The starting design is a 126-residue nanobody that lays all three CDRs against the strands and an adjoining loop of its target, a YdbC family protein from Phascolarctobacterium. All structures here are predictions, and each effect comes from comparing computed interfaces, with nothing measured.

Target: MRIEFQLERRIGALSENPSGYTKELNVVVWDGKYTKYDLRTWNPNGKPGKGITLTKEELKKLHKLIGEEICQMGGRNNE

Starting nanobody: EVQLQASGGGLVQAGGSLRLSCAASGRISIIYAMAWFRQAPGKEREFVTAILWRTGKTSYTDSVKGRFTISRDNAKNTVYLEMNSLKPEDTAVYYCATTNKFVDLSSIKASEFTYWGQGTQVTVSS

Co-folded model of the target and the binder:
């Protein structure tokens, strides 16, 4: 049986370099069953590169951690 | 899920031009790529051109390079095919198609596309 990896919903791109490589956050579906959040690089022809999937709970925790880090960035810049 | 409406076909003399359009509706959030395929009478459906939805990067079969241009309008969820310098061998039914699979522009296959339009006839007379 072959595992299928498909787009369920586009969330957004974090970056695109001049060569056309992107870093993206999306919702993907594995085998038509397992919906996950996916943070991954993509080559210019659309082929998926390295990335990581996240559960909904992992995404929520990531949101909290990122918020705390960004807050520290703002504090360091208030000199 | 995704519905595609193709239009713009017709009869044109060799050397002429046509513009096809393909409007998508429904679950447009799942569109990863859109493509044009064509099928001449008695022949297999063949790849013509594709565009990745997120980046706008394009790919063309060799026989149409320099003559055909695919473009998109993200706001209207529509792709266009500008066909210039048309030849009798371009005569075919042209189909637009879309997929939520992560296709590779360097090796597009019709089996990778899930949602298909009805097709529009292009006839190029000599």
């Amino acid at each position: 049986m072959r595992i299928e990896f498909q787009l369920e919903r586009r969330i957004g791109a974090l970056s695109e370099n001049p060569s056309g490589y992107t870093k993206e956050l999306n919702v993907v579906v594995w085998d038509g069953k397992y919906t996950k959040y996916d943070l991954r690089t993509w080559n210019p022809n659309g082929k998926p590169g390295k990335g990581i999937t996240l559960t909904k709970e992992e995404l929520k925790k990531l949101h909290k951690l990122i918020g705390e880090e960004i807050c520290q960035m703002g504090g360091r810049n208030n000199e | 899920e995704v519905q595609l409406q193709a239009s713009g076909g017709g009869l044109v003399q060799a050397g002429g031009s046509l513009r096809l359009s393909c409007a998508a509706s429904g679950r447009i959030s799942i569109i990863y790529a859109m493509a044009w395929f064509r099928q001449a009478p008695g022949k297999e459906r063949e790849f013509v051109t594709a565009i990745l939805w997120r980046t706008g990067k394009t790919s063309y079969t060799d026989s149409v390079k320099g003559r055909f241009t695919i473009s998109r309008d993200n706001a209207k969820n529509t792709v266009y095919l500008e066909m210039n310098s048309l030849k009798p061998e371009d005569t075919a039914v042209y189909y637009c198609a879309t997929t939520n699979k992560f296709v590779d522009l360097s090796s597009i296959k019709a089996s990778e596309f899930t949602y298909w339009g009805q097709g529009t006839q292009v006839t190029v007379s000599s």

Numbering runs sequentially along each chain and follows no antibody scheme. CDR1 lies along the target strand bearing L7, E8 and R10, while in CDR2 the binder's R54 forms a salt bridge with target E24. CDR3 has backbone hydrogen bonds from N100 to target L7 and from L105 to N45 in the target's loop. Between those residues, its F102 rests against target F5, Q6, L7, V28 and W42. Each candidate is built on the best design so far, the parent, and compared with it.

Carrying F102W and S106T, the binder is predicted to bind better than the starting design. The tryptophan keeps target W42 but otherwise trades the phenylalanine's neighbours for R2, K47 and P48, adding hydrogen bonds with target R2 and the I3 backbone. T106 packs against target N45, which serine only grazed. The broad indole plausibly suits these long side chains and the proline ring, though either edit could be responsible. This candidate becomes the parent.

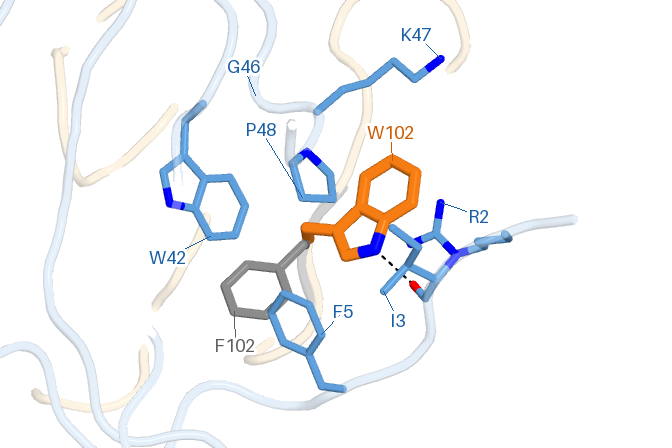
F102W, with the old side chain in gray, the new one in orange, and target residues including R2, W42, K47 and P48 in blue. Only one of the repeated predictions is pictured each time, with dashes for its possible hydrogen bonds; the text follows the consensus of the predictions, so the two can differ.

With S29A, L52Y, K57I and T106G, the modelled association deteriorates sharply, and the binder can no longer be placed reliably. In the parent, S29 hardly reaches the target, but L52, K57 and T106 lean on target G46, P44 and N45, respectively. Disturbing so much of the grip on that loop is a likely cause.

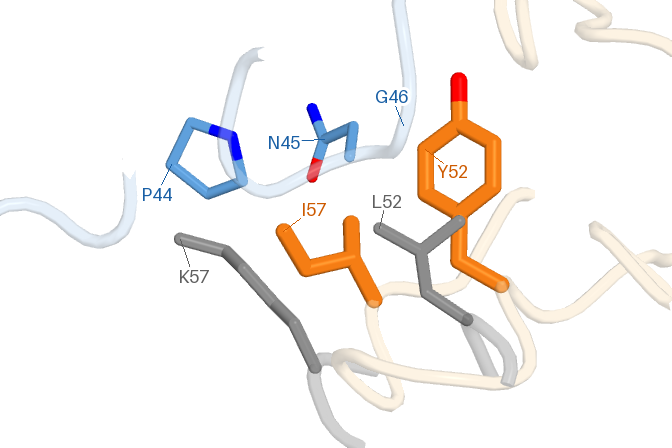
L52Y and K57I beside target P44, N45 and G46.

The pair L105I and E112S seems not to matter for predicted binding. Isoleucine preserves leucine's packing and backbone hydrogen bond with target N45. Serine gives up the glutamate's salt bridge to target R2, while the binder's K57 gains a hydrogen bond to target N45. These changes may be minor or may cancel, and the parent stays.

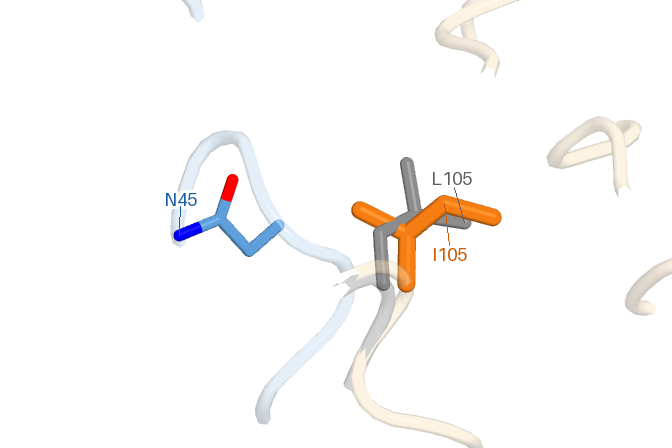
L105I next to target N45.

In the L52K and L105A candidate, computed recognition of the target is far poorer than in the parent, with no dependable bound arrangement. The leucines had covered target G46 and N45. Lysine brings a charge into a packed spot and alanine removes most of a side chain, so either could loosen the hold on the loop.

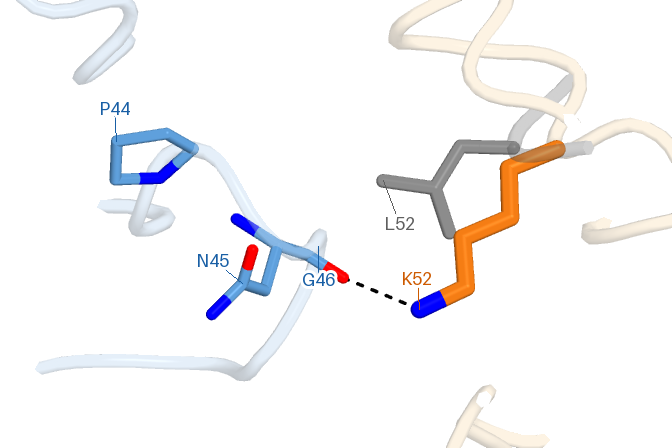
L52K with target P44, N45 and G46.

For binding to the target, I28L and E112G are predicted to be inconsequential, and neither is kept. Binder position 28 makes no lasting contact as either isomer. Glycine at 112 removes the salt bridge to target R2, as serine did, which suggests that this parent depends little on that charge pair.

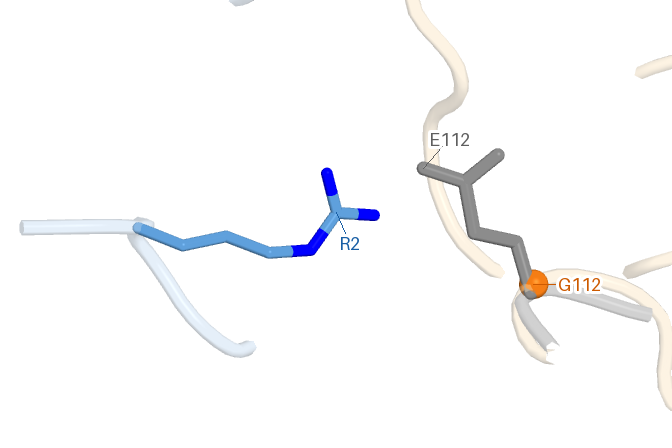
E112G and target R2.

Carrying W102D and T106E, the binder is severely impaired in predicted binding and has no credible placement. The parent's indole lay against target R2, W42, K47 and P48, and its threonine against N45. Acids might look attractive near the target's arginine and lysine, but a small carboxylate probably cannot replace that much aromatic surface. The glutamate may add its own penalty.

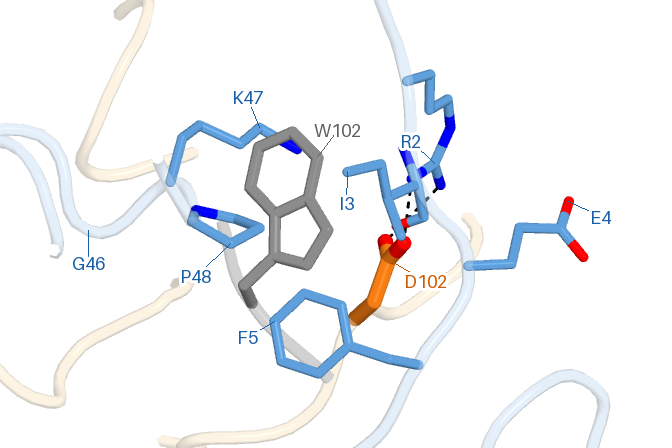
W102D among target residues including R2, F5, K47 and P48.

With N100D and W102Y, the computed association falls away badly, leaving no trustworthy complex to inspect. N100 had packed against target Q6 and paired with the L7 backbone. Aspartate could keep that pairing but brings a charge that is costly to bury, while tyrosine may not fill the indole's place. The two effects cannot be separated here.

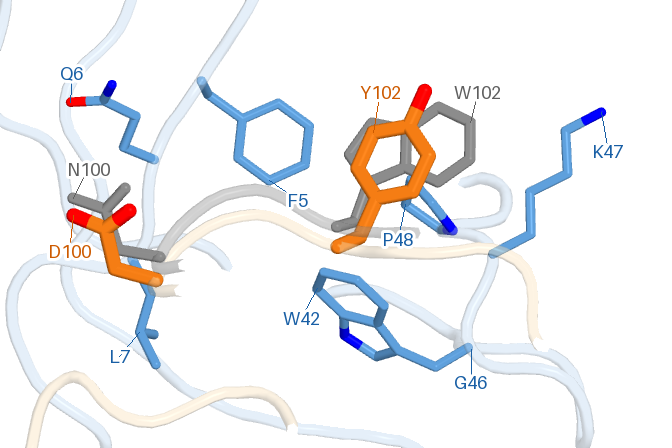
W102Y and N100D near target F5, Q6, L7, W42 and P48.

Together, K57F and L105S seem to hurt predicted binding greatly, and the binder's position becomes uncertain. Both sites face the target's loop, where the lysine lay against P44 and the leucine against N45. Serine, like alanine earlier, may be too small at 105, and a rigid ring may fit poorly where a flexible lysine sat.

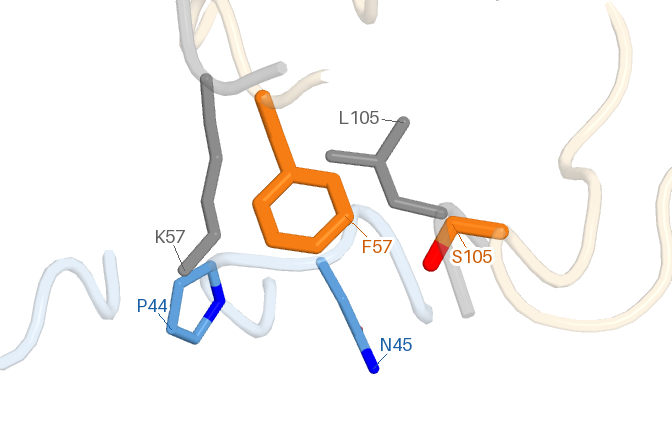
K57F and L105S alongside target P44 and N45.

In the Y32V and S111E candidate, modelled recognition improves over the parent. The tyrosine touched target W42 and G46 and hydrogen-bonded to the G46 backbone; valine instead makes an aliphatic contact with target L7. Elsewhere, binder K57 gains a hydrogen bond to target N45, and binder K101 leaves target Q6. Position 111 has no persistent contact either way, so valine is the likelier contributor, though that is an inference. Both edits carry forward.

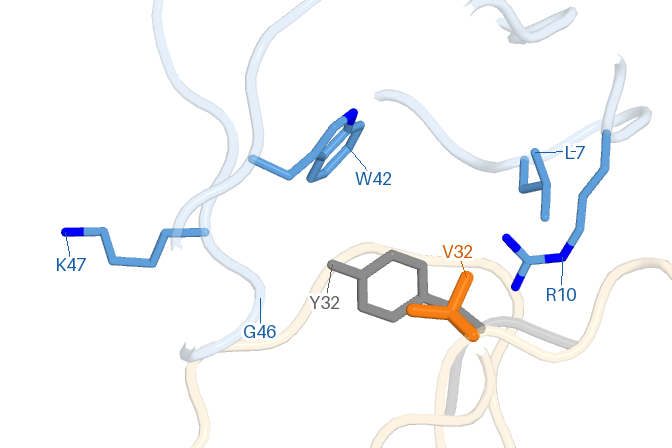
Y32V with target L7, R10, W42, G46 and K47.

For binding, N100S and L105I are computed to be beneficial. Serine exchanges asparagine's packing against target Q6 for a hydrogen bond to it, and binder K101 settles back onto that glutamine. The backbone bonds to target L7 and N45 survive. Isoleucine makes the same contacts as leucine, so the visible change is around the serine, although a subtler contribution from 105 is possible. This is the new parent.

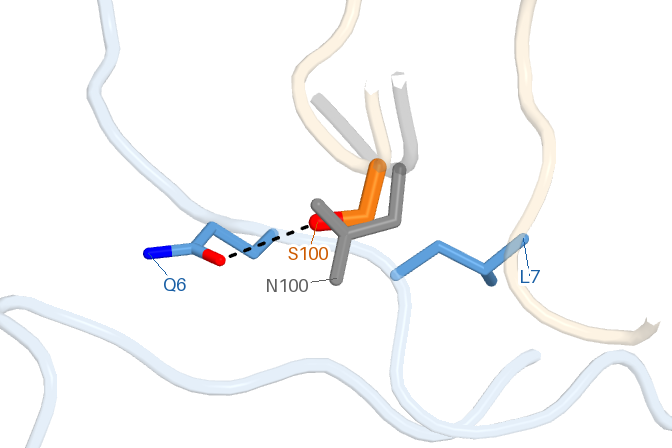
N100S beside target Q6 and L7.

Carrying S29D, S100N, I108V and T114N, the binder is expected to bind better than its parent. D29 makes a backbone hydrogen bond to target R10, which serine only brushed, and its negative charge may suit that arginine. The restored N100 loses serine's hydrogen bond to target Q6 but packs against Q6 and L7 and adds a bond to the L7 backbone. Binder positions 108 and 114 stay clear of the target. Binder E112 now packs against target R2, while binder K101 and D104 ease away from target Q6 and K47. All four edits are kept, with none isolated as the cause.

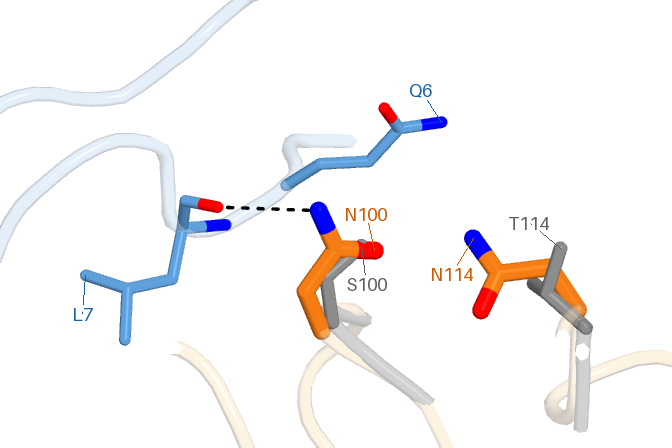
S100N and T114N, shown with target Q6 and L7.

With I30L and K57R, the predicted association seems to hold steady. Leucine adds target L7 to the existing E8 contact, but binder V32 loses L7. Arginine keeps the hydrogen bond to target N45 and reaches P44, as does binder T55, while binder R54 gains a salt bridge to target E16. The extra contacts bring no clear advantage, and the parent stands.

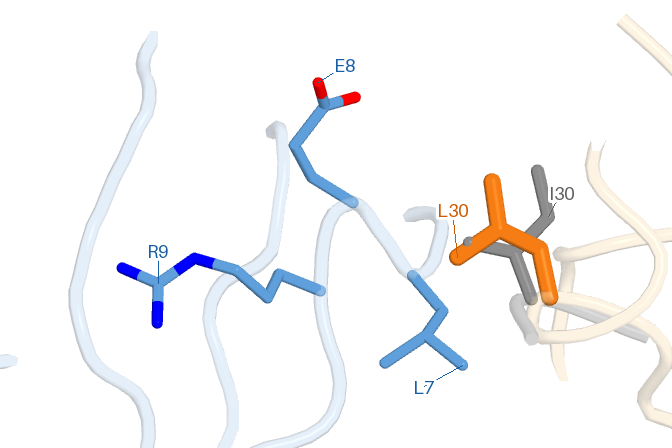
I30L against target L7, E8 and R9.

The combination of D29E and D104A appears very damaging to predicted binding, and no convincing complex emerges. In the parent, D29 bonds through its backbone to target R10, and D104 only skims target N45 and K47. Those contacts do not readily explain so large a loss; D104 might help shape CDR3 or complement the nearby lysine.

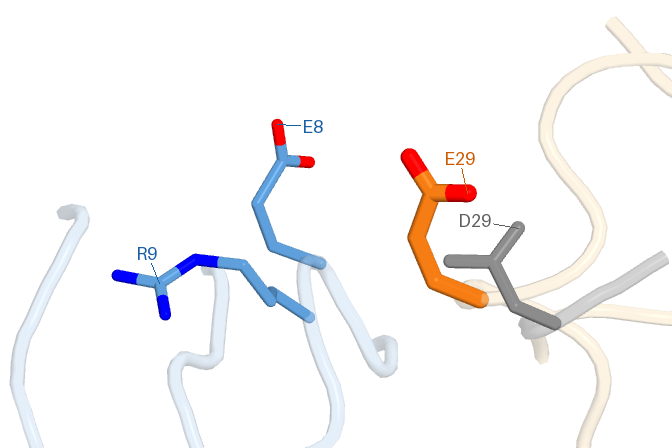
D29E near target E8 and R9.

In the V103Q and D104Y candidate, computed recognition is much poorer than the parent's, again without a reliable placement. Both original residues make only glancing contact with the target loop around N45 and K47. They do lie between the binder's W102 and I105, so the edits may distort the turn that presents those side chains.

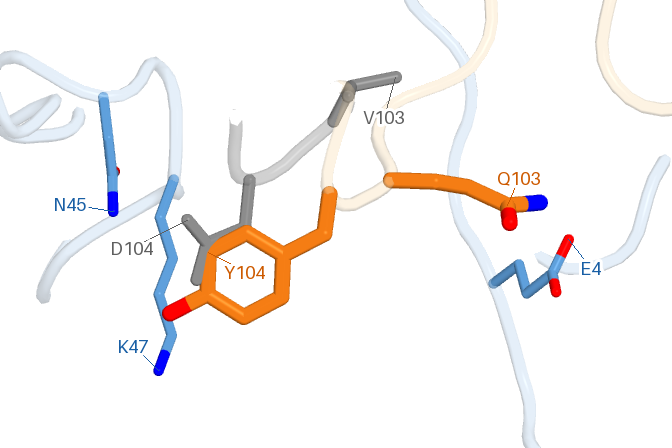
D104Y and V103Q with target E4, N45 and K47.

For binding to the target, D29E and K101Y are predicted to be very harmful. The tyrosine packs against target F5 and Q6 and hydrogen-bonds to Q6, where lysine scarcely reached. However, E29 loses the backbone bond to target R10, and target R2 loses both its bond to the binder's W102 backbone and its contacts with binder E112. The new ring may gain its place at the expense of its CDR3 neighbours, though D29E could share the blame.

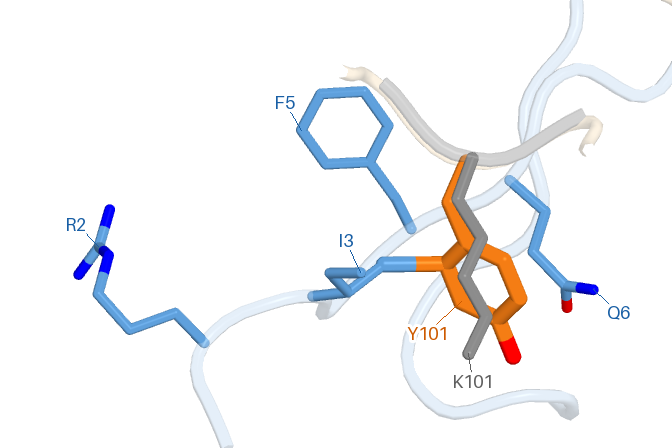
K101Y among target R2, I3, F5 and Q6.

Carrying I105L and E112Y, the binder is impaired in modelled binding relative to the parent. Leucine keeps the same contacts with target N45, and tyrosine still lies against target R2 but cannot form the salt bridge. Losing that bridge was tolerated in an earlier parent, so it is an incomplete explanation; the ring's bulk or the altered branching at 105 may also count.

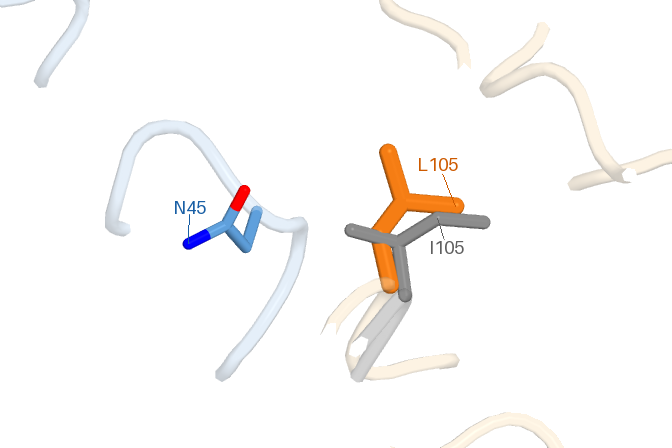
I105L next to target N45.

With I30V and V103I, the computed association seems to weaken. V30 retains target E8 and adds L7, while I103 remains at the fringe of target N45, G46 and K47, as valine was. Binder D104 also gains packing against target K47. Nothing in these contacts accounts for the decline, and the edits are dropped.

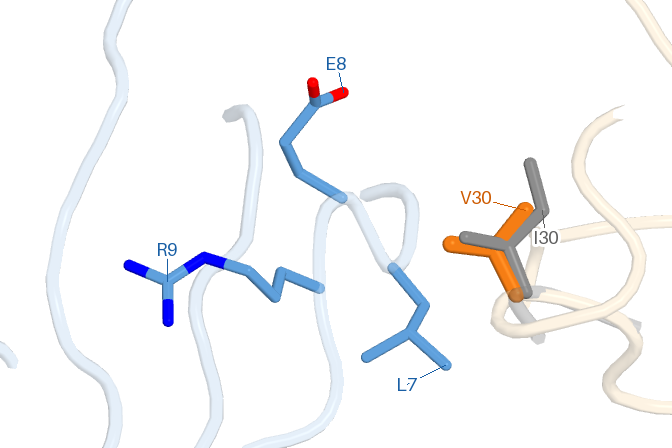
I30V beside target L7, E8 and R9.

The best design overall carries S29D, Y32V, F102W, L105I, S106T, I108V, S111E and T114N, with position 100 back at asparagine. Its interface is confidently modelled, and it is predicted to bind far better than the starting nanobody.

Final nanobody: EVQLQASGGGLVQAGGSLRLSCAASGRIDIIVAMAWFRQAPGKEREFVTAILWRTGKTSYTDSVKGRFTISRDNAKNTVYLEMNSLKPEDTAVYYCATTNKWVDITSVKAEEFNYWGQGTQVTVSS

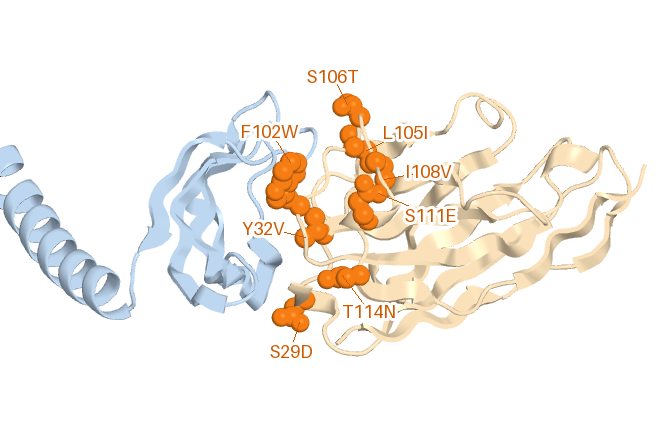
The whole final complex, with the target in pale blue, the binder in pale orange, and side chains that differ from the start as orange spheres.

The predictions favor a binder that holds both the target's F5 to R10 strand and its P44 to P48 loop. In CDR3, that means tryptophan at 102 against target R2, F5, W42, K47 and P48, a small neutral polar residue at 100 pairing with the target's L7 backbone, and isoleucine or leucine at 105, with threonine at 106, on target N45. In CDR1, the favored combination is aspartate at 29 by target R10, isoleucine or leucine at 30 on E8, and valine at 32 on L7. CDR2 keeps leucine at 52 and a long basic residue at 57 against the loop, with its R54 paired to target E24.

The things to avoid, all inferred from combined edits, are acids at binder positions 100, 102 and 106, small side chains at 105, glutamate at 29, and replacement of L52 or W102. The predictions also favor leaving the binder's K101, V103 and D104 alone, however lightly they touch, and preserving the backbone hydrogen bonds ahead of simply adding contacts.